# Refining an antibody Fv against a Pseudonocardia SRPBCC family protein

The target is an SRPBCC family protein from Pseudonocardia: MRIEADETRSFAIPAERVWPLVSVVHGYLDCIPEVIAYETDSADLTAAFDARLKVGPVQWKVPGSAAVTPVVPGREVAVQLTAPKLVLGYEGALSLTDVGAGAVRVGYRGAITCEHAMIARLHFLLRQILVDHVDLVLDGIVGQAERSYQAERALLGRSGAPHRRS

The starting Fv, numbered sequentially along each chain: VH: EVQLVQSGAEVKKPGESLRISCKGSGYTFTDWYIEWVRQMPGKGLEWMGDIDPYDSDINYSPSFQGHVTISADKSISTAYLQWSSLKASDTAMYYCARISLFERGALYYWGQGTLVTVSS VL: DIVMTQTPLSLPVTPGEPASISCKSSQSLWDDLFEEDALTWYLQKPGQSPQLLIYWASNRASGVPDRFSGSGSGTDFTLKISRVEAEDVGVYYCQNQYSLPFTFGQGTKLEIK

This is the structural model for those sequences.
């Protein structure tokens, strides 16, 4: 069983301001409300996590692992999660395209596979989790970064394209 | 209320085609698989397969693969079971069913059944 | 495919007495996620659609009387009725919900003597 979600949005923030936030594993784990705890490696590229899965009145602790791989530095990153007890895998791909004038186009595509006979048949639940994750990555990581960047620019008395400094 | 309402009884001859239906109401039809169960006269229940109406993902029991077609029309909240050429051995009661979340995937909701009689 | 074997296939009982039905699976139904067995029991009363009795080996469905209980684990499961009533007549089925295809047992016909 496989479900997919795909979202693309533009943000008024330079790509180089976004890349450090989307190239680390903890950022994606913070965008999964079901994840209740995690530990990352020193490079913030791999993690072990615990999630809480709720089905009706009952809930379970589900251990898993996550990894982030910069496929094209500054432009593309791959995201992988597994939860063996759910027989569940996740593949994410985030891309940054510089669109000029201090703006970036961000695409995030995610896919869940699940072979657990009962959990796979809760298609609506898995789809909702996936859609929420994709939205949170865009709004919760990139959108928040955009708001902070625009506040910084407003404090300096500027608007429009990012400040050119080296 | 969740309800599964099936089409009426059918009397057919061998070699004829047939499509029977199961209409879901009282819930979001595309969120839930529809399961099909056969019961031959005087016999037990047999799981035939299921369909996800969202994308028409189908699982067939190996015993039914290639012998029957499962489909759905999500625009009218209806699942179908179809034969291109009926056999006398297709004489049975056919149930549709849906799982319940609170019973963690058990078949809680059942249609009333469609009796299909195939005789010469 | 997981084969589900029920015994007995016919179960005549005297009203007020207990009844016990066995279901054996050809492989373990234990689920590591839920830490329970994916085994379901149904009752089909005469002329009716099946109705859910027990889910996940031992959990009674809503509206099922407490005289019904399920037990067992792994490959061996039991449905018990502590005091059989006339309304309990019908055919009882177990079902594997561990893996596709979700096979049923052959059924146990419970009758009043």
């Amino acid at each position: 069983m496989r479900i997919e979600a795909d979202e693309t949005r533009s943000f008024a923030i330079p790509a180089e301001r976004v890349w450090p936030l989307v190239s680390v594993v903890h950022g994606y784990l913070d965008c999964i409300p079901e994840v209740i705890a995690y530990e990352t490696d020193s490079a913030d590229l791999t993690a072990a996590f615990d999630a809480r899965l709720k089905v009706g009145p009952v809930q379970w602790k589900v251990p898993g692992s996550a990894a982030v791989t910069p496929v094209v530095p500054g432009r593309e990153v791959a995201v992988q999660l597994t939860a063996p007890k759910l027989v569940l895998g996740y593949e994410g791909a985030l891309s940054l395209t510089d669109v000029g004038a201090g703006a970036v186009r961000v695409g995030y595509r995610g896919a869940i596979t699940c072979e657990h006979a009962m959990i796979a048949r809760l298609h609506f639940l898995l789809r909702q989790i996936l859609v929420d994750h994709v939205d949170l990555v865009l709004d919760g990581i990139v959108g928040q970064a955009e708001r902070s960047y625009q506040a910084e620019r407003a404090l300096l008395g500027r608007s429009g394209a990012p400040h050119r400094r080296s | 209320e969740v309800q599964l309402v099936q089409s009426g009884a059918e009397v057919k001859k061998p070699g004829e085609s047939l499509r029977i239906s199961c209409k879901g109401s009282g819930y979001t039809f595309t969120d839930w698989y529809i399961e099909w169960v056969r019961q031959m006269p005087g016999k037990g229940l047999e799981w035939m397969g299921d369909i996800d109406p969202y994308d028409s993902d189908i699982n067939y029991s190996p015993s039914f693969q290639g012998h029957v077609t499962i489909s759905a029309d999500k625009s009218i909240s209806t699942a179908y079971l179809q034969w291109s050429s009926l056999k006398a051995s297709d004489t049975a009661m056919y149930y549709c069913a849906r799982i319940s979340l609170f019973e963690r995937g058990a078949l809680y909701y059942w249609g009333q059944g469609t009796l299909v009689t195939v005789s010469s | 495919d997981i084969v589900m074997t029920q015994t007995p296939l016919s179960l005549p009982v005297t009203p007020g007495e207990p009844a016990s039905i066995s279901c054996k699976s050809s492989q373990s139904l234990w689920d590591d996620l839920f830490e329970e067995d994916a085994l379901t029991w149904y009752l089909q009363k005469p002329g009716q659609s099946p109705q859910l009795l027990i889910y996940w080996a031992s959990n009674r469905a809503s509206g099922v009387p407490d005289r019904f209980s399920g037990s067992g684990s792994g490959t061996d499961f039991t449905l018990k009725i502590s005091r059989v009533e006339a309304e309990d007549v019908g055919v009882y089925y177990c079902q594997n919900q561990y893996s596709l295809p979700f096979t049923f047992g052959q059924g146990t016909k419970l009758e009043i003597k």

Every structure and binding outcome here comes from computational prediction, and none is measured.

## Variant 1

The substitutions are heavy D50P + L101V + R104H with light F102R. Heavy Asp50 forms a salt bridge with target Arg121, heavy Leu101 touches target Val55 and Leu122, heavy Arg104 lies against target Trp60, and light Phe102 covers target Ala117 and Arg121.

Predicted affinity falls far below that of the starting baseline. No reliable pose emerges, but removing an acid and adding a positive charge beside target Arg121 is plausibly costly.

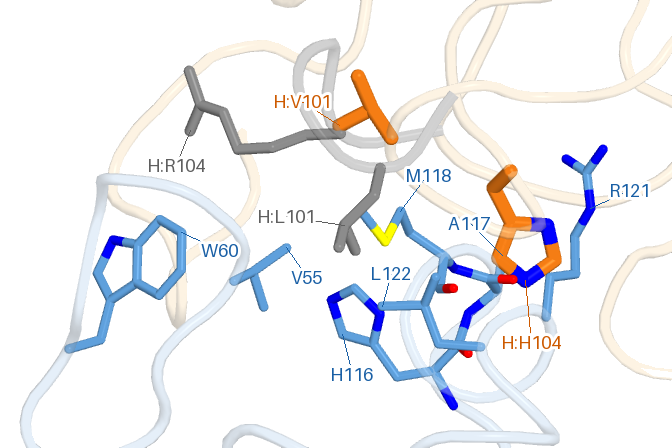
Heavy L101V + R104H overlaid on the earlier pose near target Val55, Trp60 and Leu122, with old side chains gray, new ones orange and target residues blue. Only one of the repeated predictions is pictured each time, with dashes for its possible hydrogen bonds; some don't hold up in repeat predictions, and the text doesn't count them.

## Variant 2

In heavy Y54F + G105N, the original tyrosine rests on target His123 and Arg127, and the glycine grazes target Met118.

Predicted affinity goes down sharply. The complex is too uncertain to show whether the missing hydroxyl or the added side chain is responsible.

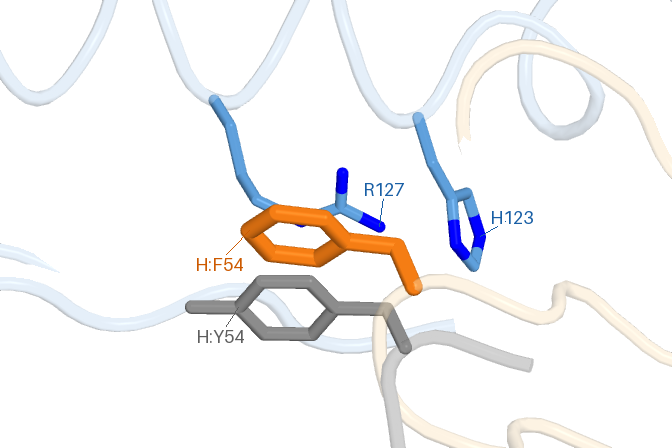
Heavy Y54F beside target His123 and Arg127.

## Variant 3

Next comes heavy I99V + F102K with light F34Y. Heavy Ile99 skims target Arg121 and Leu122, heavy Phe102 meets target Gly56 and Pro57, and light Phe34 contacts target Trp60, His116 and Met118.

Introducing these greatly decreases computed affinity. Without a dependable pose, the contacts offer no explanation.

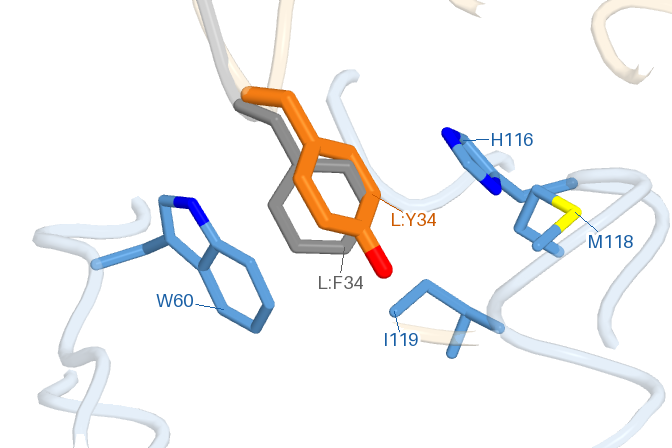
Light F34Y among target Trp60, His116, Met118 and Ile119.

## Variant 4

Heavy D31Y + D52N + G105F alters all three heavy loops. Heavy Asp31 lies against target Phe124, heavy Asp52 hydrogen-bonds to target His123, and heavy Gly105 hardly reaches target Met118.

Swapping these in leaves a stronger predicted binder, which becomes the baseline. Heavy Tyr31 and Asn52 preserve the old contacts, and Tyr31 adds a backbone hydrogen bond to target His123. Heavy Phe105 covers target Met118 and Leu122, while heavy Leu101 and Arg104 release target Leu122 and Trp60, respectively. Burying that hydrophobic patch under a ring probably helps, though its effect is not isolated.

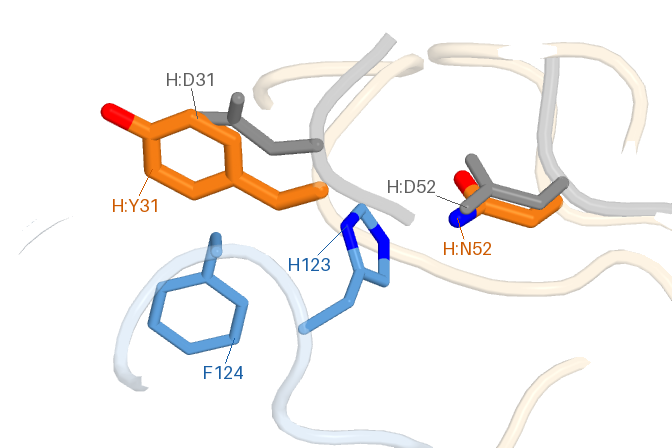
Heavy D31Y + D52N beside target His123 and Phe124.

## Variant 5

Here heavy Y31H + N52S joins light D32L + F102L. Both original heavy residues hydrogen-bond to target His123, light Asp32 grazes target Lys85, and light Phe102 contacts target Ala117, Met118 and Arg121.

The combination is predicted to lower affinity. Both hydrogen bonds disappear, although heavy Asp55 picks up target His123, and light Leu102 only brushes target Arg121. The smaller side chains seem to leave a looser fit.

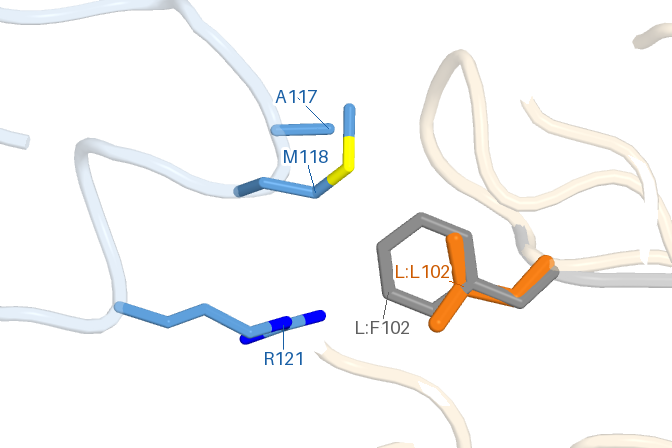
Light F102L near target Ala117, Met118 and Arg121.

## Variant 6

This variant pairs heavy Y31F with light L33I. Heavy Tyr31 engages target His123 and Phe124, while light Leu33 nestles among target Trp60, Leu86, His116 and Ile119.

The pair pushes modelled binding downward. Heavy Phe31 keeps target Phe124 but loses the backbone hydrogen bond, as does neighbouring heavy Thr30. Light Ile33 trades target His116 and Ile119 for Lys85. Either the lost bonds or the altered side-chain branching could account for the drop.

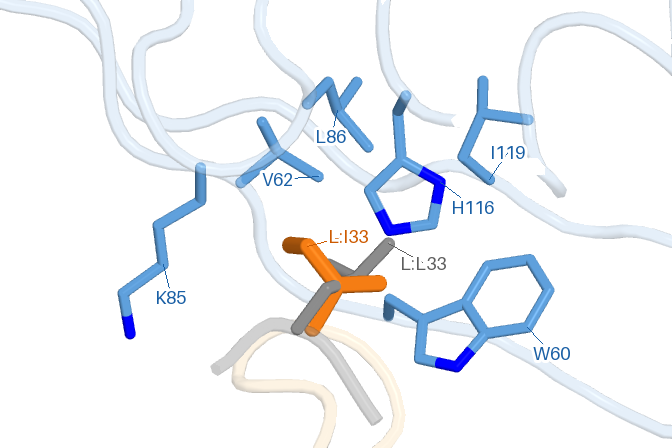
Light L33I among target Trp60, Lys85, Leu86, His116 and Ile119.

## Variant 7

The substitutions are heavy Y54F + F102E and light F34N + Y98L. Heavy Tyr54 contacts target His123 and Arg127, and heavy Phe102 meets target Pro57. Light Phe34 touches target Trp60, His116 and Met118, and light Tyr98 skims target Ala117.

Predicted affinity improves, making this the baseline. Light Asn34 hydrogen-bonds to target Trp60 while still lying against it. Heavy Phe54 keeps both partners, whereas heavy Glu102 and light Leu98 make only glancing contact. The new bond may compensate for lost aromatic packing. Since heavy Y54F is tolerated here, heavy G105N looks the likelier problem in variant 2, although the background differs.

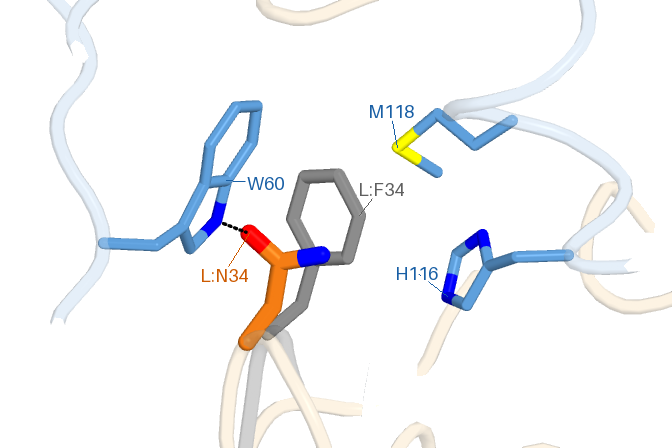
Light F34N beside target Trp60, His116 and Met118.

## Variant 8

Heavy D50H + F105Y comes with light L33Y. Heavy Asp50 pairs with target Arg121, heavy Phe105 covers target Trp60, Met118 and Leu122, and light Leu33 sits among target Trp60, Lys85, Leu86, His116 and Ile119.

Predicted affinity drops steeply. Heavy His50 loses the salt bridge, while heavy Tyr105 retains the ring's contacts. Light Tyr33 hydrogen-bonds to the backbone of target Trp60 and Lys61 but leaves His116 and Ile119. Those new bonds probably cannot repay the lost charge pair and altered packing.

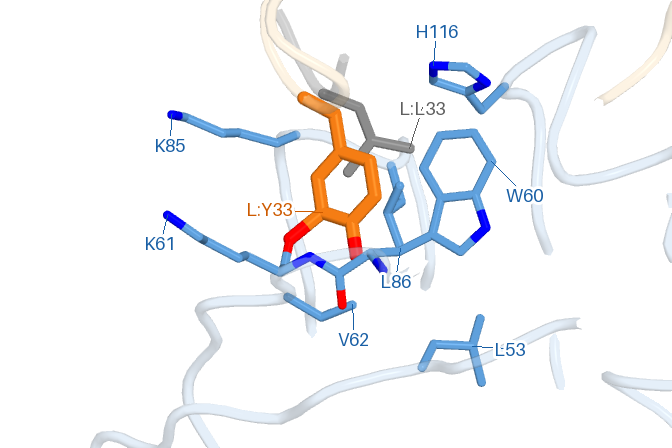
Light L33Y near target Trp60, Lys61, Val62, Lys85 and Leu86.

## Variant 9

Heavy N52R + F105R replaces an asparagine that now only brushes target His123 and the ring covering target Trp60, Met118 and Leu122.

Introducing both arginines greatly decreases expected affinity. No trustworthy pose results, but positive charges would plausibly suit neither the hydrophobic patch nor the nearby target arginines.

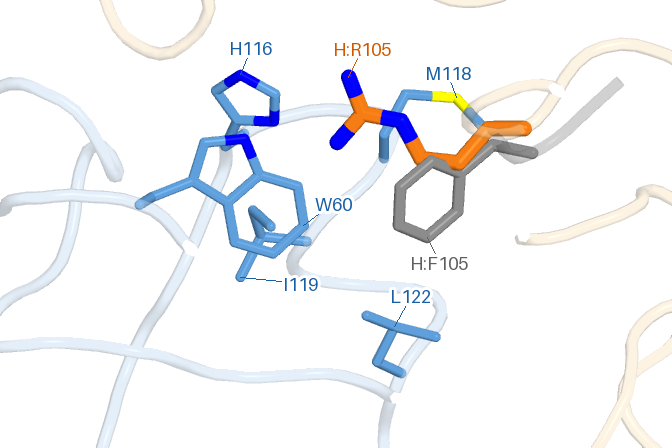
Heavy F105R near target Trp60, Met118 and Leu122.

## Variant 10

Heavy Y31E accompanies light L33V + N34V. Heavy Tyr31 rests on target Phe124, light Leu33 reaches across to target Ile119, and light Asn34 hydrogen-bonds to target Trp60.

These swaps leave a weaker predicted binder. Heavy Glu31 still touches target Phe124, but light Val33 falls short of target Ile119. Light Val34 contacts target Trp60 and Met118 without the hydrogen bond. Both light-chain losses may contribute.

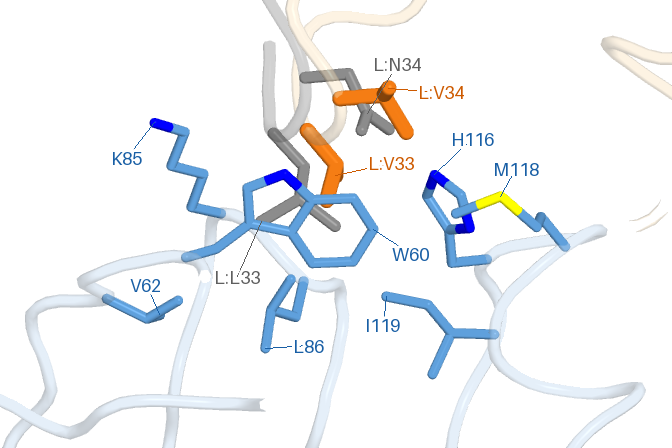
Light L33V + N34V near target Trp60, His116, Met118 and Ile119.

## Variant 11

Heavy N52D + F54Y + F105G restores three starting residues, alongside light L100Q. Heavy Asn52 grazes target His123, heavy Phe54 meets target His123 and Arg127, and heavy Phe105 covers the hydrophobic patch. Light Leu100 skims target Ala117 and Arg121.

This variant is modelled as affinity-lowering. Heavy Asp52 hydrogen-bonds to target His123, heavy Tyr54 keeps only target Arg127, and light Gln100 finds no lasting partner. Target Arg121 gains a backbone hydrogen bond with heavy Gly105 but loses its salt bridge to heavy Asp50. Losing that bridge and the ring likely outweighs the gains.

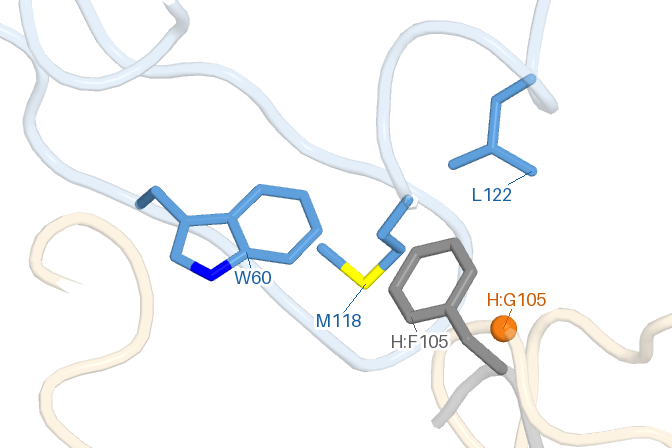
Heavy F105G beside target Trp60, Met118 and Leu122.

## Variant 12

Heavy N52W + I99T with light E35Y changes residues that only lightly touch target His123, Arg121 and Lys85, respectively.

Together they push predicted binding far downward. Heavy Trp52 lies on target His123 and Arg127, light Tyr35 hydrogen-bonds to target Lys85, and heavy Thr99 makes no stable contact. Meanwhile heavy Trp32, heavy Phe54 and light Asn34 each lose some packing, so the added bulk may unsettle the wider fit.

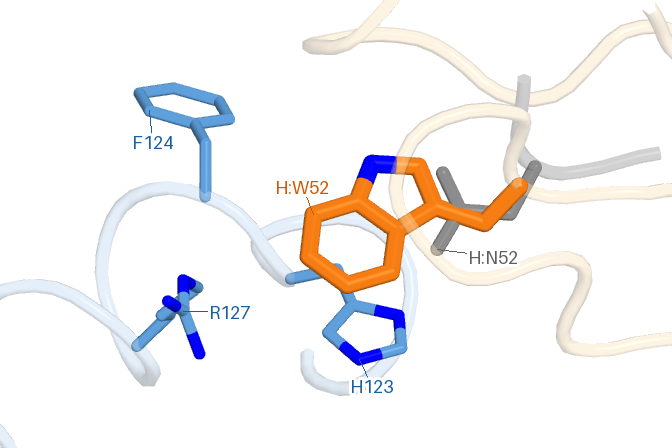
Heavy N52W near target His123, Phe124 and Arg127.

## Variant 13

Now heavy Y31S joins light L33W + N34F. Heavy Tyr31 touches target Phe124, light Leu33 fills its site between target Trp60 and His116, and light Asn34 hydrogen-bonds to that tryptophan.

Computed affinity is diminished relative to the baseline. Heavy Ser31 keeps target Phe124, light Trp33 extends to target Leu53 and Val62, and light Phe34 contacts target Trp60, His116 and Ile119. However, the hydrogen bond vanishes, heavy Phe105 leaves target Trp60, and light Trp56 leaves target Met118. The larger rings may crowd out their neighbours.

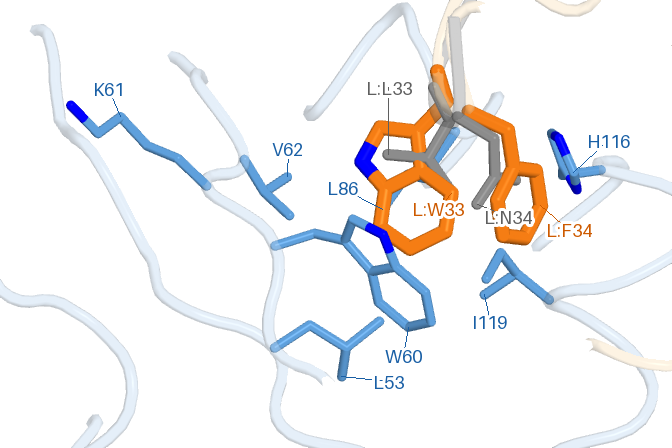
Light L33W + N34F among target Leu53, Trp60, Val62, His116 and Ile119.

## Variant 14

The substitutions are heavy N52S and light D31Y + L98F. Light Asp31 hydrogen-bonds to target His116, while heavy Asn52 and light Leu98 just reach target His123 and Ala117, respectively.

Predicted affinity goes down by a wide margin. Removing the aspartate's hydrogen bond is one possible cause, but the pose is too uncertain to tell.

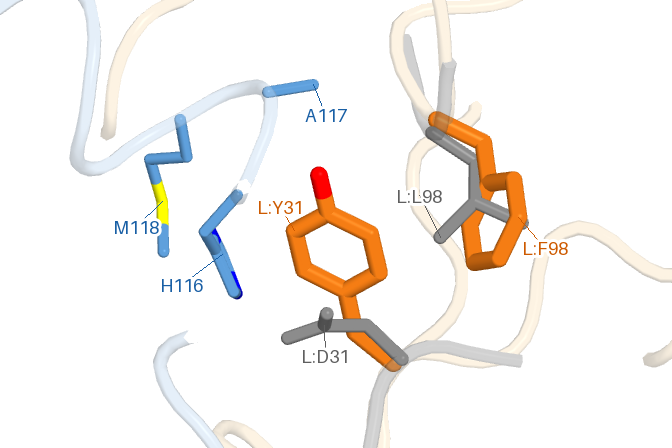
Light D31Y + L98F near target His116, Ala117 and Met118.

## Variant 15

In light L100R + P101V, the original leucine grazes target Ala117 and Arg121, and the proline has no consistent target contact.

Introducing the pair increases predicted affinity, and it becomes the baseline. Light Arg100 lies against both target residues and makes a backbone hydrogen bond to Arg121, while light Val101 stays out of steady contact. Heavy Asp55 gains a hydrogen bond to target His123, and heavy Ile99 closes onto target Arg121. Two positive charges now sit close together, perhaps tolerated because heavy Glu35 and Asp50 offset the target's charge.

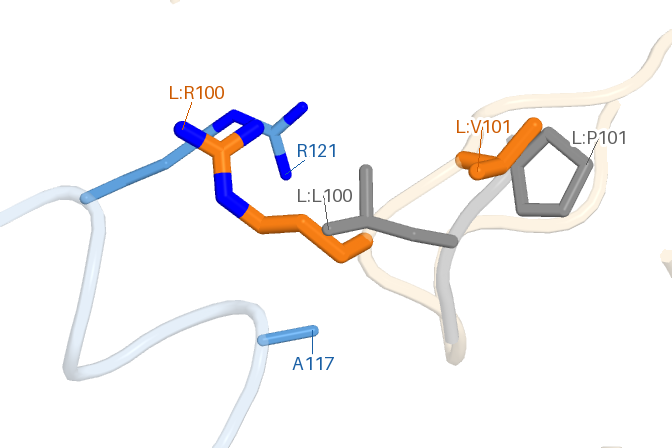
Light L100R + P101V beside target Ala117 and Arg121.

## The resulting design

Variant 15 is the best overall, with far stronger predicted binding than the start and a confidently modelled interface. It carries heavy D31Y + D52N + Y54F + F102E + G105F and light F34N + Y98L + L100R + P101V.

Its sequence: VH: EVQLVQSGAEVKKPGESLRISCKGSGYTFTYWYIEWVRQMPGKGLEWMGDINPFDSDINYSPSFQGHVTISADKSISTAYLQWSSLKASDTAMYYCARISLEERFALYYWGQGTLVTVSS VL: DIVMTQTPLSLPVTPGEPASISCKSSQSLWDDLNEEDALTWYLQKPGQSPQLLIYWASNRASGVPDRFSGSGSGTDFTLKISRVEAEDVGVYYCQNQLSRVFTFGQGTKLEIK

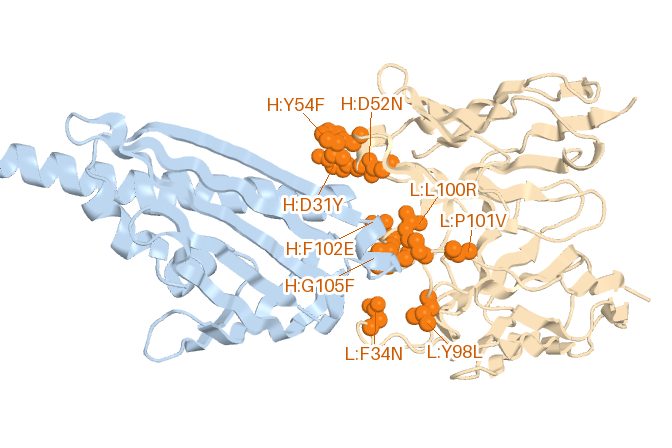
The whole final complex, with the target pale blue, the binder pale orange and side chains that differ from the start as orange spheres.

## What this target wants

Because substitutions always come in groups, individual preferences remain inferences. The predictions favor acids at heavy 35 and 50 to pair with target Arg121, with heavy Tyr33, light Phe102 and light Arg100 packed around it. They favor phenylalanine at heavy 105 over target Trp60, Met118 and Leu122. At light 33 they favor leucine, since variants carrying isoleucine, valine, tyrosine or tryptophan all fare worse.

Around this core, the favored design uses small polar side chains for hydrogen bonds: light Asn34 to target Trp60, light Asp31 to target His116, and heavy Asp55 to target His123. Aromatics at heavy 31 and 54 cover target Phe124 and Arg127.

The predictions argue against breaking the heavy Asp50 salt bridge, placing bulky residues at heavy 52, or removing the rings at heavy 105 and light 102. Added contacts tend not to raise predicted affinity when they cost these central interactions.